Mutating a minibinder against a PIN domain-containing protein

The target was a PIN domain-containing protein from the Patescibacteria group, or possibly one domain of it: MKTSVIDANIIIRFLLHDHPSLSSLAKSIFLKAEQGKIKLYFDEVVIAEVVWTLSSFYKIKKADLVDRMEKLLSQDWVVNSKKNIIHKALLLYASSNLDYIDCWVYIVSKSQGMTLKTFDKKLKKLSLTT

The starting binder was a helical miniprotein of 76 residues: SAEALERRLARIEAQMERIRRRVARFTPEEVEEAAALLEGVRRFLGGLPLSWAFSRRGKEVFRALNDASERVEARQ

The site was a largely helical surface of the target. At one end, target Phe14, Leu15, Phe30, Leu72 and Trp77 formed a hydrophobic patch that received binder Leu50 and Phe54. In the middle, binder Phe62 lay against target Lys71 and Ser74. The binder's fourth helix continued past target Leu91 and Ser95 toward Lys88 and Lys110. All structures and outcomes described here were computed, and none has been checked by experiment.

In the G46D variant, the bond with the target was predicted to be far weaker than in the starting design. Binder Gly46, in the second helix, had made a backbone-to-backbone hydrogen bond with target Asp76. With aspartate there, the binder could not be placed reliably. Such a close approach of backbones probably leaves little room for a side chain, and a carboxylate could also repel Asp76. The starting design remained the running best.

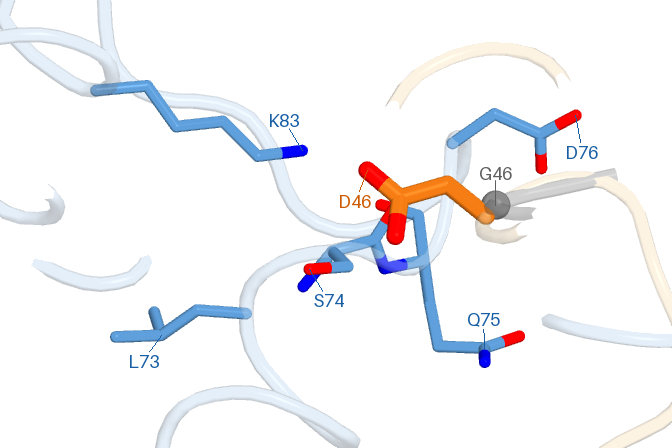
G46D is overlaid on the earlier design's pose near target Ser74, Gln75 and Asp76, with the old residue in gray, the new side chain in orange and target residues in blue. Here and below, any dashes link polar atoms that lie close in one sampled model; the text goes by what most predictions agree on, which may be fewer bonds.

The predicted interaction between the target and the N66R variant benefited. Binder Asn66, in the fourth helix, had rested against target Glu70 and Leu91, whereas arginine formed a salt bridge with target Asp67. Binder Ser69 also gained contact with Leu91, while binder Arg42 lost its salt bridge to target Glu70 and its hydrogen bond to target Ser74. Reaching Asp67 with a long, positive side chain apparently helped outweigh those losses. N66R was carried forward.

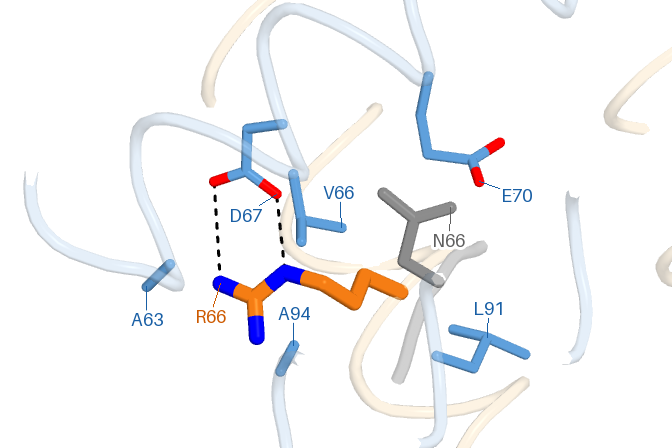
N66R is shown with target Asp67, Glu70 and Leu91.

Within the binder, the F62D mutation greatly decreased its computed affinity for the target. Binder Phe62, in the fourth helix, had packed against target Lys71 and Ser74, and the aspartate variant had no dependable binding pose. An acid beside a lysine can look attractive, but much of a lysine side chain is hydrocarbon, which a broad ring probably covers much better. Phe62 was retained.

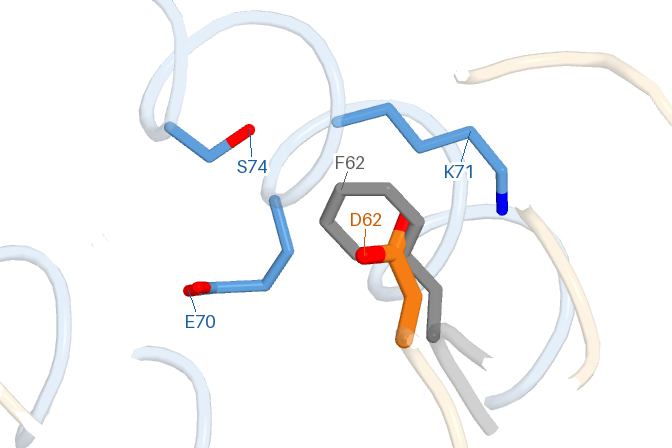
F62D is shown with target Glu70, Lys71 and Ser74.

In the E73L variant, the binder's modelled hold on the target was stronger. Binder Glu73, late in the fourth helix, had lain against target Lys88 and formed a salt bridge with it. Leucine gave up the charge pair but kept the packing and extended it to target Leu91, while binder Gln76 gained a backbone hydrogen bond to target Lys110. Exposed salt bridges compete with water, so the added nonpolar contact may have been worth more. E73L joined N66R in the running best.

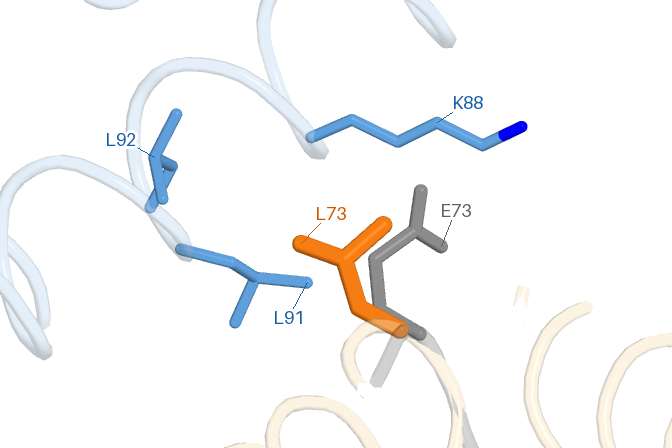
E73L is shown with target Lys88, Leu91 and Leu92.

For P49Y, predicted binding to the target was much lower. Binder Pro49, in the loop just before Leu50, had only grazed target Glu34, yet the tyrosine variant could not be positioned with confidence. So slight a contact does not explain the loss. Proline restricts the backbone, and it may have helped aim Leu50 at the hydrophobic patch. The mutation was discarded.

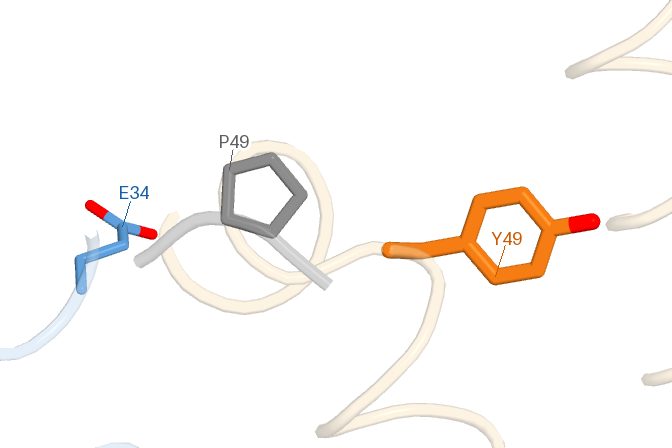
P49Y is overlaid on the earlier design's pose beside target Glu34.

Given E70R and L73E together, the binder's expected binding to the target dropped. At binder position 70, in the fourth helix, arginine rested on target Ser95 as glutamate had. Returning position 73 to glutamate restored the salt bridge with target Lys88 but removed its packing on Leu91. Binder Gln76 also lost its hydrogen bond to target Lys110, and binder Arg42 its contact with target Ser74. The reversal of E73L could account for the drop, though the effect of E70R was not isolated. Neither mutation was kept.

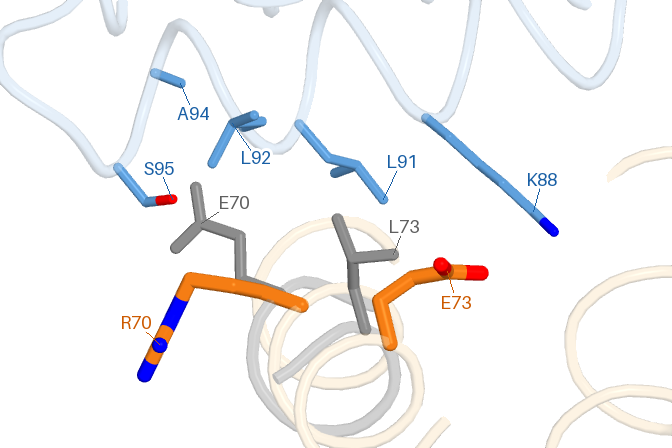
E70R and L73E are shown with target Lys88, Leu91 and Ser95.

In the variant combining G46R and L48S, the bond with the target was predicted to be far weaker than in the running best. Binder Gly46 had supplied the backbone hydrogen bond to target Asp76, while binder Leu48, in the following loop, had only brushed target Glu34 and Gln75. No reliable complex emerged. Crowding at position 46 would fit the G46D result, but losing the leucine could also have unsettled the loop. Both mutations were dropped.

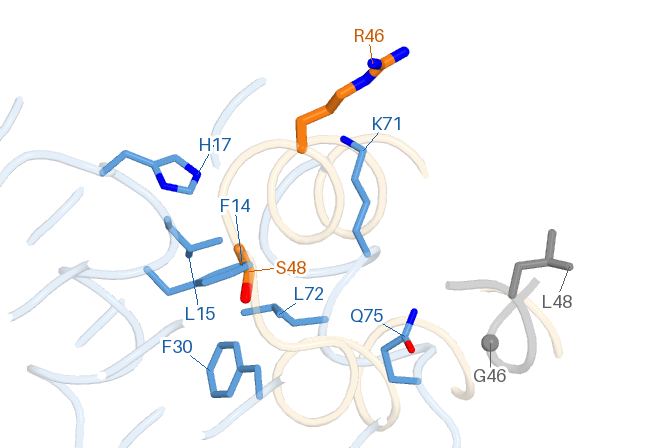
The G46R and L48S variant is overlaid on the earlier design's pose, with target Phe14, Phe30, Leu72 and Gln75.

The computed interaction between the target and the F54E variant suffered. Binder Phe54, in the third helix, had packed against target Phe14, Leu15 and Lys71, whereas glutamate scarcely reached Phe14. Binder Leu50 lost contact with target Phe30, and binder Lys59 came close to the like charge of target Lys71. Binder Arg66 shifted its packing from target Asp67 to Leu91, and binder Arg42 left target Ser74. A charged group was probably a poor substitute for a ring on this oily patch, and Phe54 stayed.

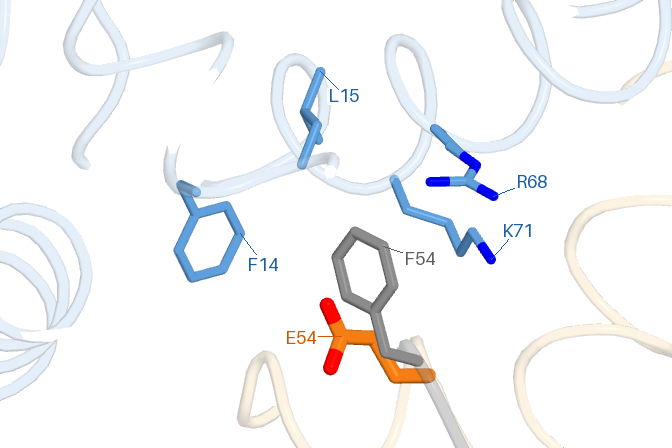
F54E is shown with target Phe14, Leu15 and Lys71.

Within the binder, the paired E39D and L48Y mutations sharply decreased its predicted affinity for the target. Binder Glu39, in the second helix, had made only glancing contact with target Asn84, as had binder Leu48 with target Glu34 and Gln75. The variant's placement was uncertain, and these contacts do not explain why. Both variants that replaced Leu48 fared very badly, which suggests a structural role, but each carried another mutation. The running best was unchanged.

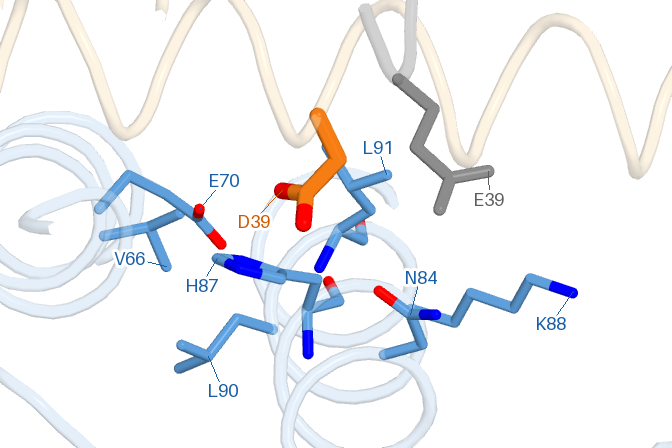
E39D is overlaid on the earlier design's pose near target Asn84, His87 and Lys88.

In the F62L variant, the binder's modelled hold on the target was much weaker. Where binder Phe62 had covered target Lys71 and Ser74, leucine hardly met Lys71. Binder Arg63 gained a salt bridge with target Asp67, and binder Arg66 and Glu70 settled against target Leu91, but packing was lost between Arg66 and Asp67 and between binder Arg42 and target Ser74. Taken with F62D, this suggested that the position needed the size or flat face of the ring as well as its hydrophobicity. Phe62 was again retained.

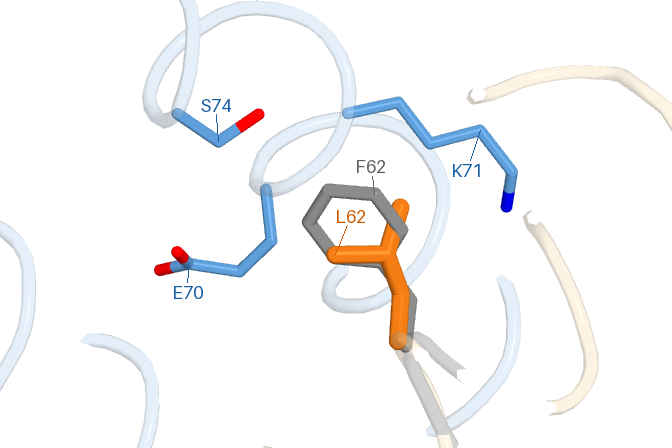
F62L is shown with target Glu70, Lys71 and Ser74.

For K59T with Q76T, predicted binding to the target was higher. Binder Lys59, in the fourth helix, had been in marginal contact with target Lys71, and threonine now formed a hydrogen bond with it. At the binder's C terminus, Thr76 kept the backbone hydrogen bond to target Lys110. Binder Ala53 gained a backbone hydrogen bond to Lys71 and binder Phe62 reached target Glu70, although binder Arg42 lost contact with target Ser74. Giving Lys71 a neutral partner in place of a positive neighbour is a plausible explanation, but neither mutation was tested alone. Both entered the running best.

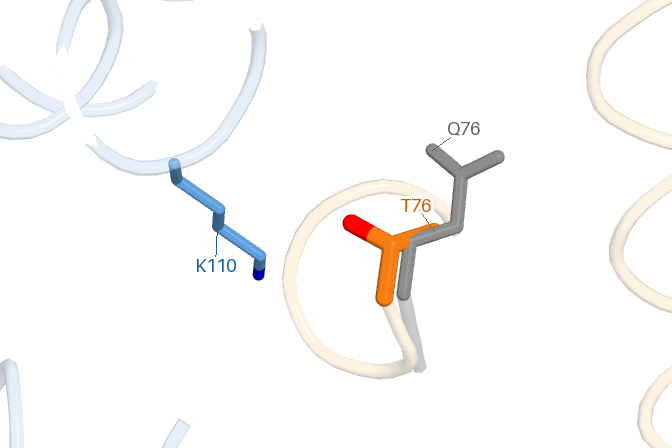
Q76T is shown with target Lys110.

Given R63L and R66V, the binder's expected binding to the target fell. In the fourth helix, binder Leu63 packed against target Asp67, which Arg63 had only skimmed, and binder Phe54 gained contact with target Leu72. Valine at binder position 66 lay against target Val66 and Glu70, giving up the arginine's packing on target Ala63 and Asp67 and its salt bridge. The new nonpolar contacts apparently did not repay the lost charge pair, though either mutation could have contributed. Neither was carried forward.

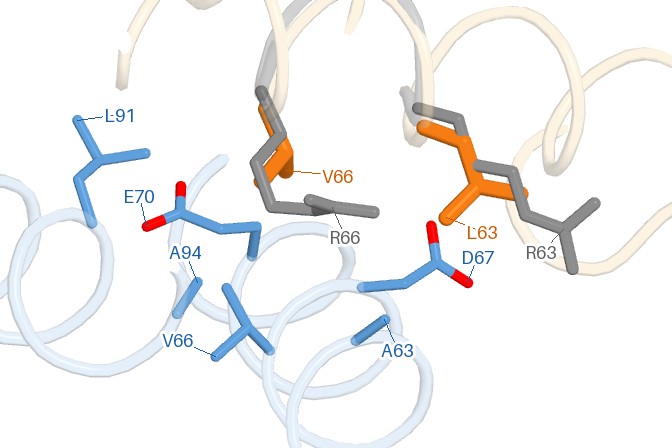
R63L and R66V are shown with target Ala63, Val66, Asp67 and Glu70.

In the variant with F62L and R66F, the bond with the target was computed to be far weaker than in the running best. Binder Leu62 still touched target Lys71 but no longer reached target Glu70 or Ser74. Binder Phe66 found target Val66, Leu91 and Ala94 at the cost of the Asp67 salt bridge. Binder Arg42 regained its salt bridge with target Glu70 and binder Thr59 packed against Lys71, but binder Ala53 lost its hydrogen bond to Lys71 and binder Phe54 left target Leu15. F62L had already done great harm alone, so the result said little about R66F except that it offered no rescue. Both were discarded.

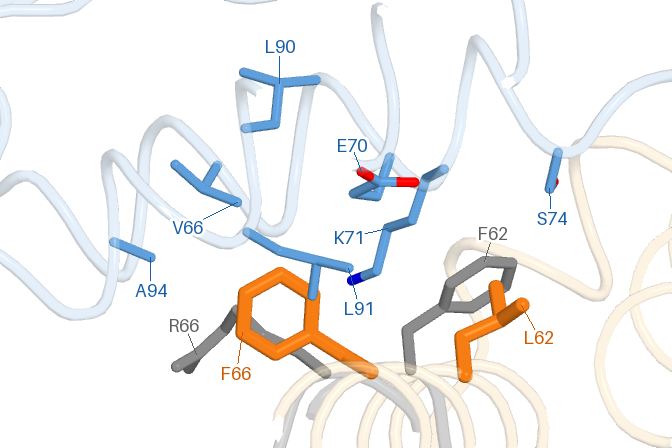
F62L and R66F are shown with target Val66, Lys71, Ser74, Leu91 and Ala94.

The predicted interaction between the target and the R63W variant suffered. Tryptophan at binder position 63 made only faint contact with target Asp67, just as arginine had, so the contacts offer no explanation. A positive charge near that aspartate may have helped at a distance, which would also fit the variant containing R63L. Arg63 stayed.

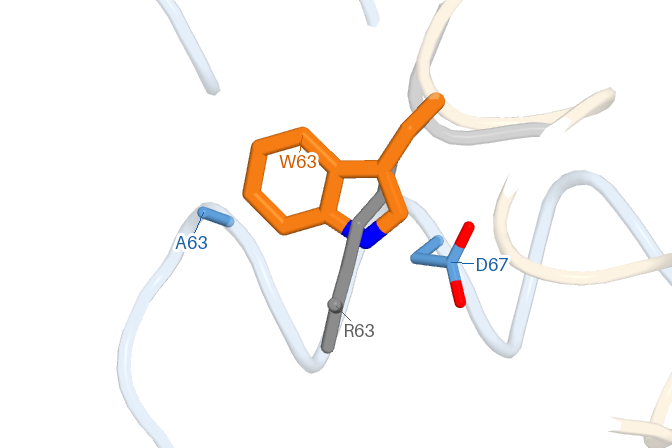
R63W is shown with target Ala63 and Asp67.

Within the binder, the P49I mutation greatly decreased its modelled affinity for the target. Binder Pro49 had again lain at the very edge of target Glu34, and the isoleucine variant gave no trustworthy pose. Aromatic and branched aliphatic replacements had now fared alike, supporting the inference that proline mattered for the shape of the loop. It was retained.

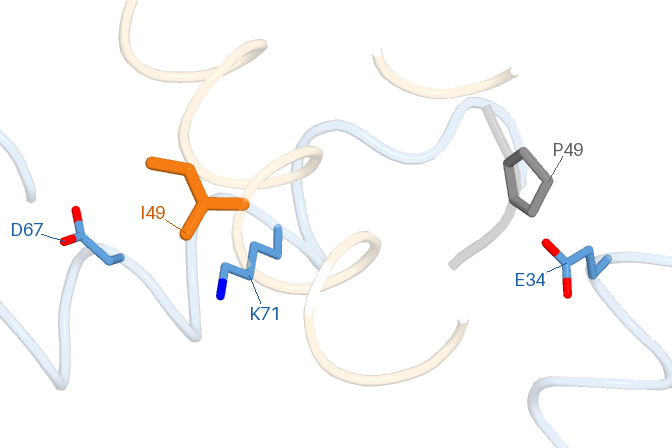
P49I is overlaid on the earlier design's pose, with target Glu34, Asp67 and Lys71.

In the variant with G46A and R66E, the binder's predicted hold on the target was much weaker. Binder Gly46 had hydrogen-bonded to the backbone of target Asp76 and binder Arg66 had paired with target Asp67, but the variant had no reliable placement. Even a methyl group might crowd the first contact, and glutamate would be expected to repel Asp67. The two effects could not be separated, and neither mutation was kept.

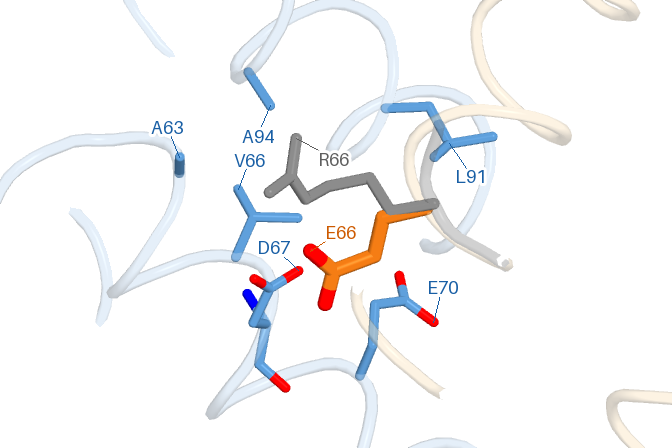
R66E is overlaid on the earlier design's pose near target Ala63, Asp67 and Glu70.

The best design overall carried K59T, N66R, E73L and Q76T, had a confidently modelled interface, and was predicted to bind far better than the start: SAEALERRLARIEAQMERIRRRVARFTPEEVEEAAALLEGVRRFLGGLPLSWAFSRRGTEVFRALRDASERVLART

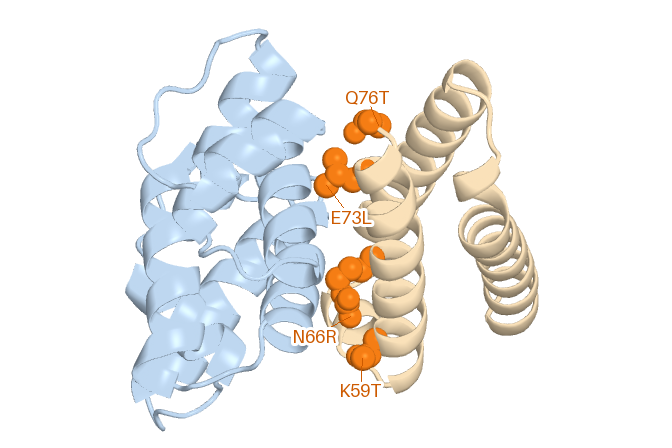
The whole final complex is shown with the target in pale blue, the binder in pale orange and the side chains that differ from the start as orange spheres.

The predictions favored a binder that covered the target's hydrophobic patch with large nonpolar side chains, Leu50 and Phe54, and kept Gly46 against the backbone of target Asp76, with Pro49 in the loop between. Around target Lys71, they favored an aromatic ring at binder position 62, a backbone hydrogen bond from binder Ala53 and probably a small, neutral hydrogen-bonding residue at 59, though Thr59 was only tested together with Thr76. Farther along the binder, they favored arginine at 66 to pair with target Asp67, and leucine at 73 to lie on target Lys88, Leu91 and Leu92. The changes to avoid, by these predictions, were replacing binder Gly46 or Pro49, trading the ring at 54 for an acid or the ring at 62 for a smaller side chain, and giving up the arginines near target Asp67.